# Changing a nanobody against a bacterial Hsp90 activator homologue

The target is a bacterial Activator of Hsp90 ATPase homologue 1/2-like C-terminal domain-containing protein: MDFTLTTQIKATPKQIYKSWLSTQRHTKMTGSPAYVSDKVGDIFKAWRGYITGSNIKLEPYNRIVQSWRSSNFEDSESDSQIEVLLSENGEETTLTLNHTNLPESGEHYKEGWEKHYFEPMRQYFEGLNED

The binder is a nanobody, starting from this sequence: QVQLQESGGGLVQAGGSLRLSCAASGSINPMSIVDWDRQAPGKQRELVATIASGGSTNYADSVKGRFTISRDNAKNTVYLQMNSLKPEDTAVYYCNAVMRISPRKTKFYWGQGTQVTVSS

Backbone model:
Amino acid sequence: MDFTLTTQIKATPKQIYKSWLSTQRHTKMTGSPAYVSDKVGDIFKAWRGYITGSNIKLEPYNRIVQSWRSSNFEDSESDSQIEVLLSENGEETTLTLNHTNLPESGEHYKEGWEKHYFEPMRQYFEGLNED
Amino acid sequence: QVQLQESGGGLVQAGGSLRLSCAASGSINPMSIVDWDRQAPGKQRELVATIASGGSTNYADSVKGRFTISRDNAKNTVYLQMNSLKPEDTAVYYCNAVMRISPRKTKFYWGQGTQVTVSS
């Protein structure tokens, strides 16, 4: 199954892109341990290993394409794919998440993205602007 | 079936050393990102050390200068050398690893843990 989610974040595309692909910043913004890279082909993990994948395509400050698997995937299932698109919209960035090639049982990942990524990210970046 | 097997735990006096090993059995795929975690009684599991496939390492502040993570790619094994052990290092130590199973398939594995007990 496939879905698209959109959110607005009070940060530049550069800030979001660098934070998504930084081990330290990704960990801080989600509140859960990650190990990520800014290099095409590198393996990553997020959420203490609940999520794993690799970097497929990286277009600086614009687009991130990663393979994506959770611990709930069955051994017979290939990784899904995410595409993160970043577009400036005034003082904010529109983040569009395309999640494709999910198992048919993947509807619950929509709520997971909002709860574990979008809301924490909005809070994280708003906290940076309060300096 | 792939399993991570920890070994090298045991009882040691404070100030002593132990070397933990984490080996992948049942797989020819190399471990990529490998962590050692630990969990003491009544506490949450904490990250101790990480080693990536390229050899980059990270350590928790509580173990820096005392613990060293290393890998032997030929044996598909990761080690945790623990020196200057303290009673607060007493915990079950778990390894975990990400493996690339195929070009578009990664998978995360946990070991069952090995007990480390440091006596005063």

The target's site includes strand residues G41 to K45, T52 to S54 and R69, and loop residues Y35, R48, G49, D75, S78 and D79. Numbering is sequential along each chain and follows no antibody scheme. Nothing here has been made or tested; all structures and binding effects are computed. Each design alters the parent sequence, meaning the best binder so far.

## S56→A

The binder's S56, in CDR2, grazes target Y35. Compare S56→A with the parent sequence: which is predicted to bind more tightly?

Neither; they look equivalent. Alanine makes no lasting contact, which suggests that the serine hydroxyl contributes little. S56 stays.

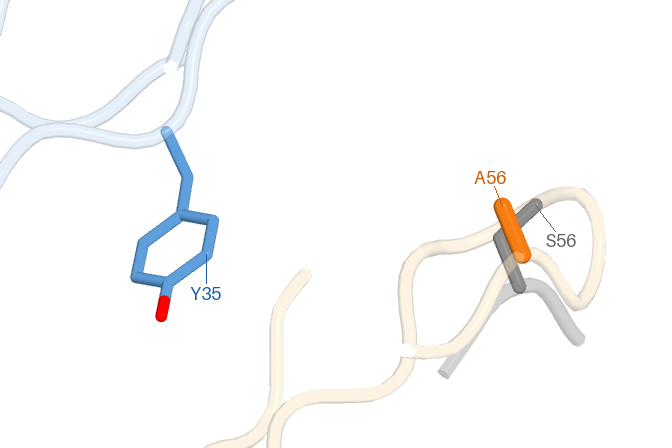
S56→A near target Y35, with the old side chain gray, the new one orange and target residues blue. Dashes in these pictures mark polar contacts in a single prediction; the discussion ignores those that don't recur across predictions.

## K105→I

In CDR3, K105 lies against target R69, close to its positive charge, and hydrogen-bonds to the backbone of target D75. Would K105→I be predicted to bind more weakly or more strongly?

More strongly, most likely, and the change is kept. Isoleucine still packs against R69, probably with the advantage of removing the repulsion between like charges. Nearby, binder S32 gains contact with target I43, binder R100 switches its hydrogen bond from target G41 to S54, and binder T106 trades its bonds to target T52 and G53 for one from its backbone to T52.

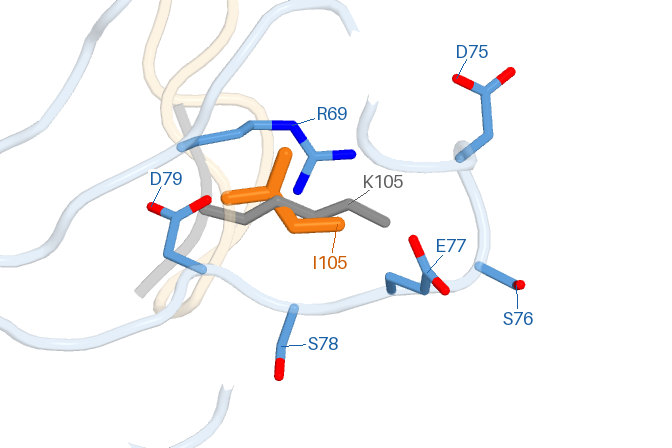
K105→I beside target R69, D75 and D79.

## I33→T and D35→L

In CDR1, I33 nestles among target Y35, I43, F44 and K45, while D35 forms a salt bridge with K45. Do I33→T and D35→L make the binder stick better?

No, predicted binding is far worse, and the complex cannot be modelled reliably. Threonine offers less hydrophobic surface and leucine cannot pair with a charge, so either could be responsible.

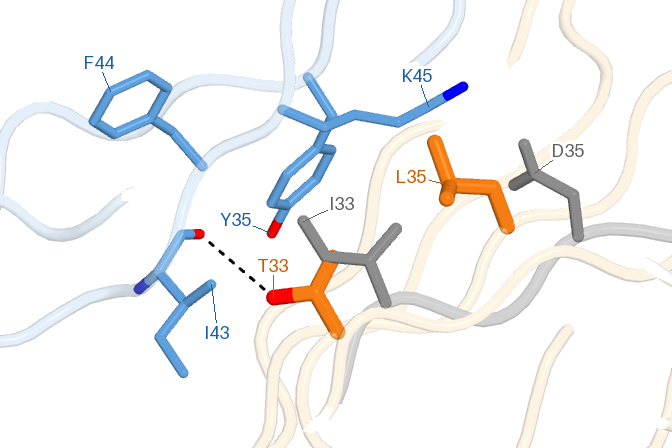
I33→T and D35→L with target Y35, I43, F44 and K45.

## V98→A

The binder's V98, in CDR3, rests on target I43, K45 and T52. Between V98→A and the parent sequence, which is expected to hold tighter?

The parent sequence, by a wide margin. Alanine only brushes I43 and T52. Binder F108 now reaches T52 and binder R100 regains its bond to target G41, but with these neighbours the loss of valine's two methyl groups apparently leaves the interface underfilled.

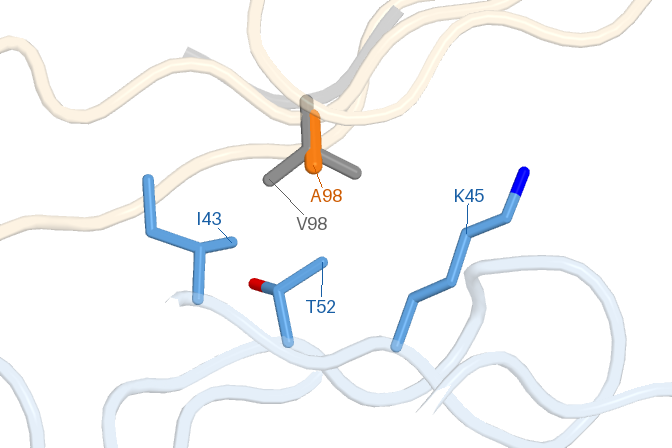
V98→A facing target I43, K45 and T52.

## R104→T

R104, in CDR3, makes a backbone-to-backbone hydrogen bond with target D79. Would R104→T weaken or strengthen the modelled binding?

Probably neither, so R104 stays. Threonine preserves the backbone bond and adds a hydrogen bond to target S78. The main chain seems to matter more here than the side chain.

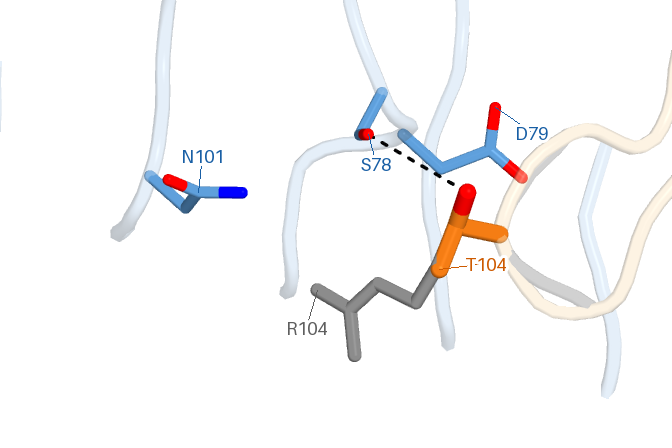
R104→T near target S78, D79 and N101.

## N96→D, V98→I, R104→Q and I105→F

In CDR3, N96 now only skims target K45, V98 contacts I43, K45 and T52, R104 bonds to D79, and I105 leans on R69. Do N96→D, V98→I, R104→Q and I105→F improve binding?

No, the prediction is much worse, with no dependable placement of the binder. Larger side chains at 98 and 105 might crowd the interface, but the four changes cannot be separated.

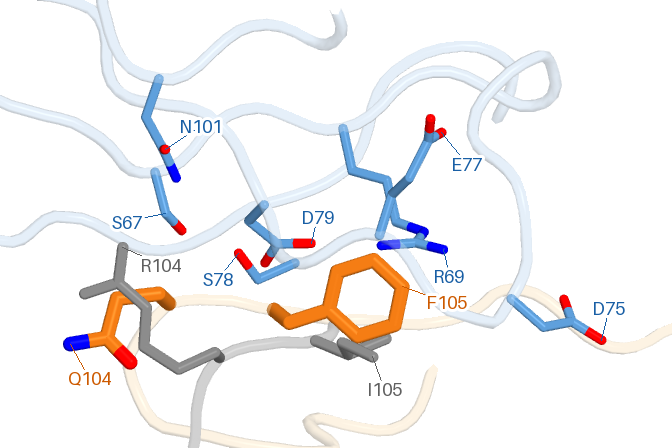
I105→F and R104→Q laid onto the earlier design's pose, near target R69, S78 and D79.

## S32→N, D35→Y, R104→L and I105→M

In CDR1, S32 touches target I43 and D35 pairs with K45; in CDR3, R104 meets D79 and I105 meets R69. Which should bind more tightly, the parent sequence or the design with S32→N, D35→Y, R104→L and I105→M?

The parent sequence is predicted to be far ahead, and the new design's position on the target is uncertain. Tyrosine gives up the charge that complements K45, a plausible cause, though the other changes may contribute.

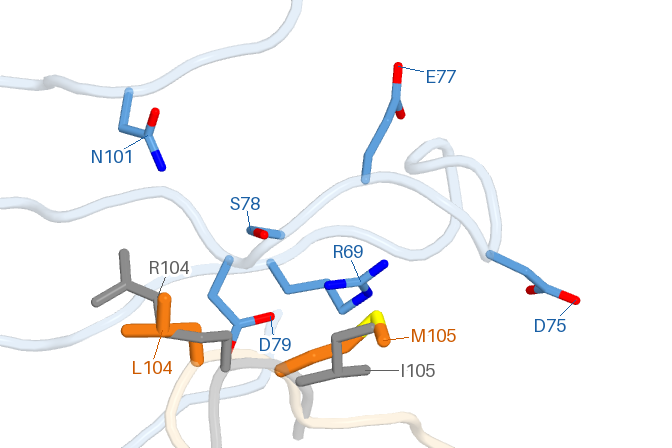
I105→M and R104→L near target R69, D75 and D79.

## I33→V, N96→T, R100→K and K107→I

CDR1's I33 sits in the patch around target I43. In CDR3, N96 grazes target K45, R100 hydrogen-bonds to S54, and K107 forms a salt bridge with D75. Would I33→V, N96→T, R100→K and K107→I give weaker or stronger predicted binding?

Much weaker. V33 keeps target Y35 and K45 but no longer reaches I43 or F44. T96 still grazes K45, and K100 keeps the S54 bond while touching I43. I107 gives up the salt bridge and packs against R69, which binder I105 leaves. Binder T106 loses I43 but gains a bond to D79. Thinner packing and the missing charge pair are both reasonable suspects.

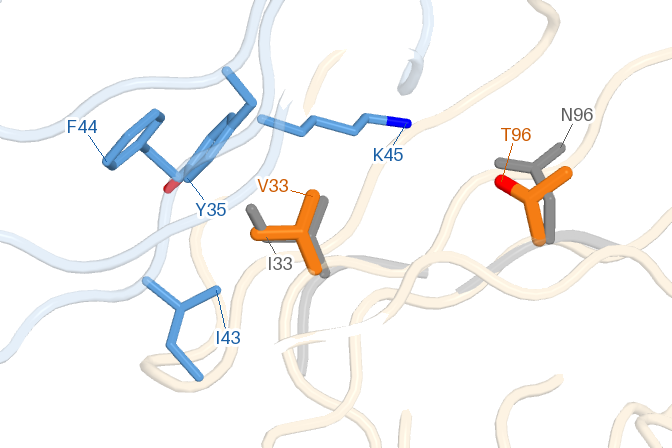
I33→V and N96→T with target Y35, I43, F44 and K45.

## S32→D, D35→L, R104→M and F108→V

In CDR1, S32 contacts target I43 and D35 pairs with K45; in CDR3, R104 bonds to D79 and F108 lies on G49. Do S32→D, D35→L, R104→M and F108→V help the binder hold on?

No, computed binding falls sharply, and no trustworthy complex emerges. Every design so far that replaces D35 fares this way. That points to its salt bridge, although D35 is never changed alone.

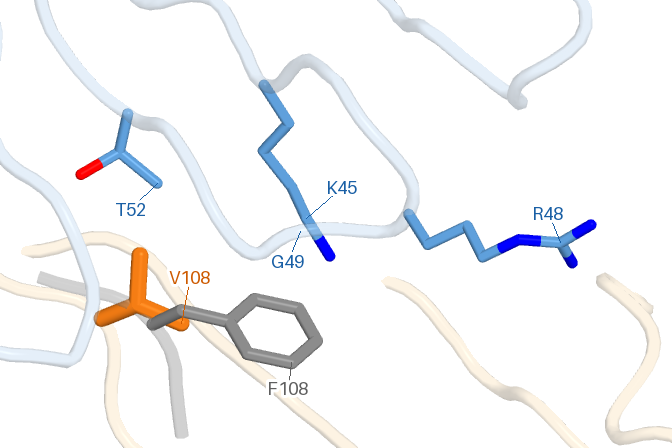
F108→V near target K45, R48, G49 and T52.

## V98→S

V98 supplies CDR3's nonpolar contact with target I43, K45 and T52. Compare V98→S with the parent sequence: which has the tighter predicted grip?

The parent sequence, by far. Serine hydrogen-bonds to T52 but gives up the packing. Binder T106 loses its backbone bond to T52, while binder F108 picks up target R48. In this setting, a polar contact appears a poor substitute for valine's bulk.

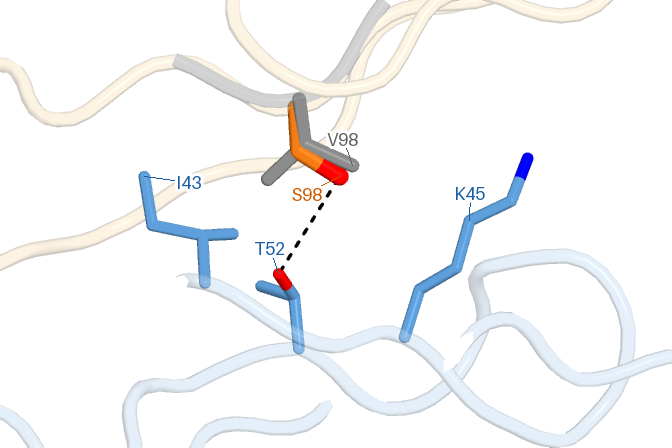
V98→S facing target I43, K45 and T52.

## R104→K

R104 holds target D79 through the backbone of CDR3. Would R104→K be expected to bind more weakly or more strongly?

Probably neither; the two are roughly equal, and R104 remains. Lysine rests against target S78 and retains the D79 bond, as suits an interaction that needs no particular side chain.

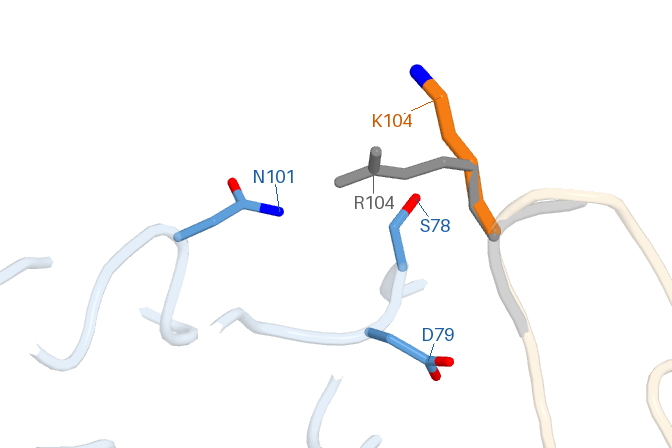
R104→K near target S78, D79 and N101.

## N29→A and R104→T

N29, in CDR1, has no persistent target contact, and CDR3's R104 bonds to the backbone of target D79. Do N29→A and R104→T make the binder stick better?

Yes, predicted binding improves, and both changes join the parent sequence. T104 again bonds to S78 and D79, while A29 stays clear of the target. Since R104→T alone is neutral, the gain seems to require N29→A, by itself or in combination. The contacts do not explain why.

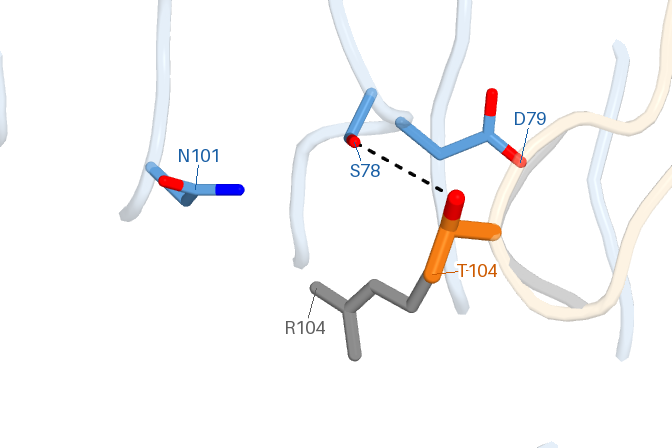
R104→T near target S78, D79 and N101.

## V98→A with A29 and T104

In the updated parent sequence, CDR3's V98 still contacts target I43, K45 and T52. Which is modelled to bind more tightly, this sequence or its V98→A variant?

The parent sequence, by a large margin. Alanine again makes only glancing contact with I43 and T52. Binder N96 gains a hydrogen bond to K45 and binder F108 reaches K45 and T52, but these apparently fail to replace the lost packing.

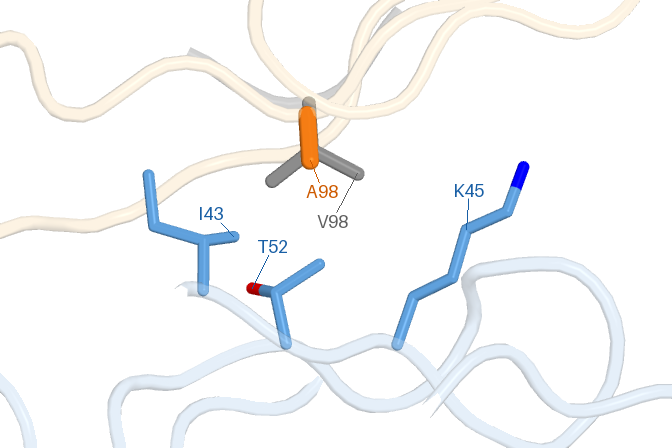
V98→A beside target I43, K45 and T52.

## I33→Q and T106→Y

CDR1's I33 contacts target Y35, I43, F44 and K45. CDR3's T106 packs against target I43 and G53, and its backbone bonds to T52 and D79. Would I33→Q and T106→Y lower or raise predicted affinity?

They lower it greatly, leaving no credible binding arrangement. Glutamine brings a polar group to a largely hydrophobic contact, and tyrosine may be too big for threonine's place against the strand. Either could account for the drop.

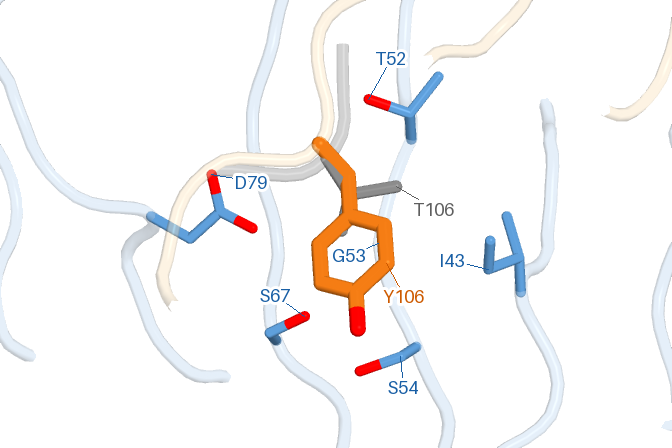
T106→Y among target I43, T52, G53, S54 and D79.

## R100→K

R100, in CDR3, hydrogen-bonds to target S54. Does R100→K improve the hold on the target?

No, predicted binding stays roughly where it is, and R100 is retained. Lysine only brushes I43 and S54, while binder N96 and F108 gain contacts with target K45. The S54 bond may be dispensable, or those gains may offset it.

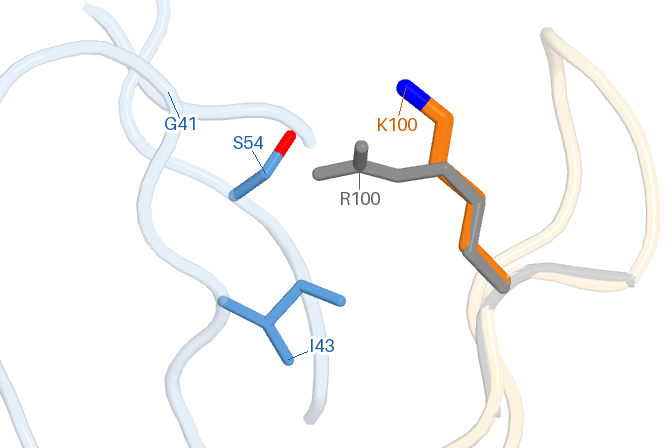
R100→K near target G41, I43 and S54.

## S32→V and T104→V

CDR1's S32 touches target I43, and CDR3's T104 hydrogen-bonds to target S78 and the D79 backbone. Between the parent sequence and the design with S32→V and T104→V, which is predicted to bind more tightly?

The parent sequence. V32 still touches I43, and V104 keeps the backbone bond but can only pack against S78. Losing the hydroxyl may cost something, yet arginine and lysine also lack that bond and each matches threonine in effect earlier, so S32→V may be responsible.

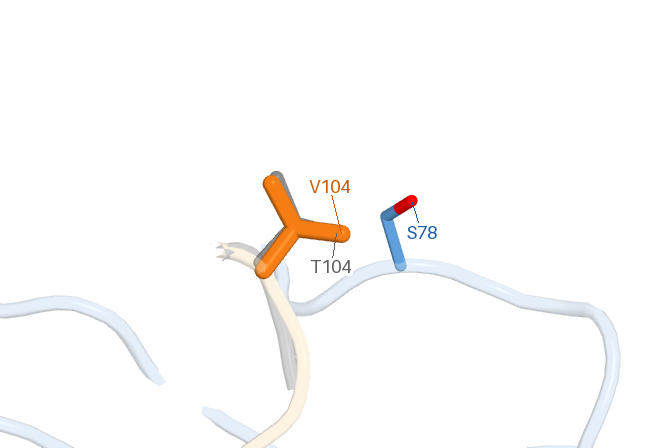
T104→V beside target S78.

## S32→E, S53→P, V98→A and F108→S

CDR1's S32 touches target I43, and CDR2's S53 has no regular contact. In CDR3, V98 rests on target I43, K45 and T52, and F108 on G49. Would S32→E, S53→P, V98→A and F108→S give weaker or stronger predicted binding?

Stronger, most likely, and all four are kept. E32 and A98 pack against I43, and P53 grazes it. S108 stays against G49 and hydrogen-bonds to its backbone. Binder N96 bonds to target K45, and the binder's framework gains contacts with target R48, through the backbone of R45 and the packing of W110.

V98→A alone is strongly unfavorable in the predictions, so its effect depends on its companions. Perhaps shrinking 98 and 108 together lets the binder settle closer, but no design isolates that pair.

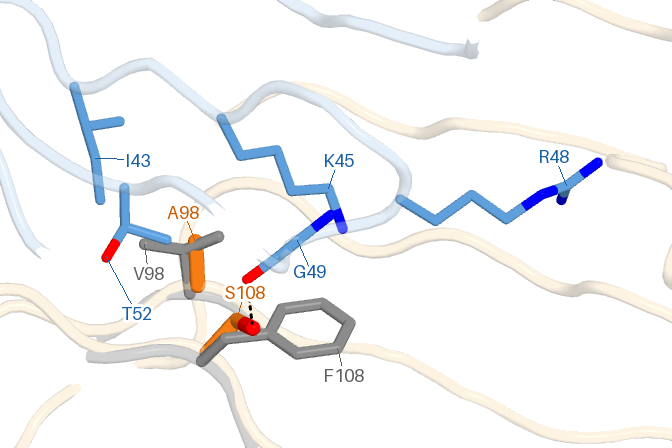
V98→A and F108→S with target I43, K45, R48, G49 and T52.

## The best design

This last design is the best overall: QVQLQESGGGLVQAGGSLRLSCAASGSIAPMEIVDWDRQAPGKQRELVATIAPGGSTNYADSVKGRFTISRDNAKNTVYLQMNSLKPEDTAVYYCNAAMRISPTITKSYWGQGTQVTVSS

It carries N29→A, S32→E, S53→P, V98→A, R104→T, K105→I and F108→S. Its interface is modelled with confidence, and its predicted binding is far better than that of the starting sequence.

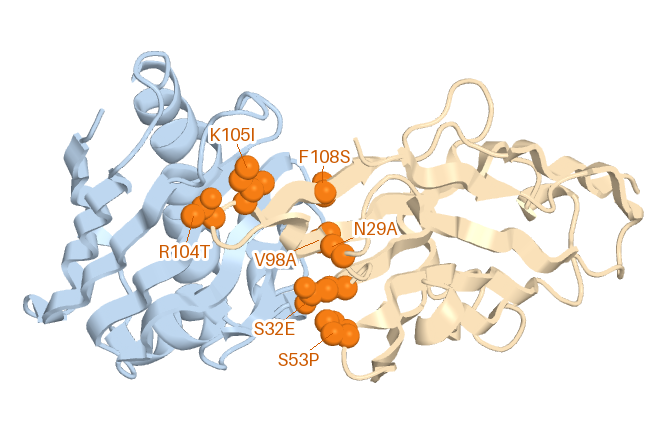
The final complex, with the target pale blue, the binder pale orange and side chains that differ from the start as orange spheres.

## What this target wants

The predictions favor hydrophobic packing around target Y35 and I43, with isoleucine at binder position 33, and complementary charges around it. Binder D35 pairs with target K45, binder K107 with target D75 and, in the best design, binder D37 with target R48. Designs that replace I33, D35, T106 or K107 all fare much worse, though always with other changes present.

Along CDR3, the predictions favor keeping the backbone bonds from 104 and 106 to target D79 and T52, with compact threonine at 106. Position 104 accepts threonine, arginine or lysine, and position 100 either basic residue. At 105, isoleucine suits target R69 better than a second positive charge does.

Position 98 depends on its surroundings. The predictions argue against shrinking valine on its own, yet accept alanine alongside E32, P53 and S108, where the binder also gains framework contacts with target R48.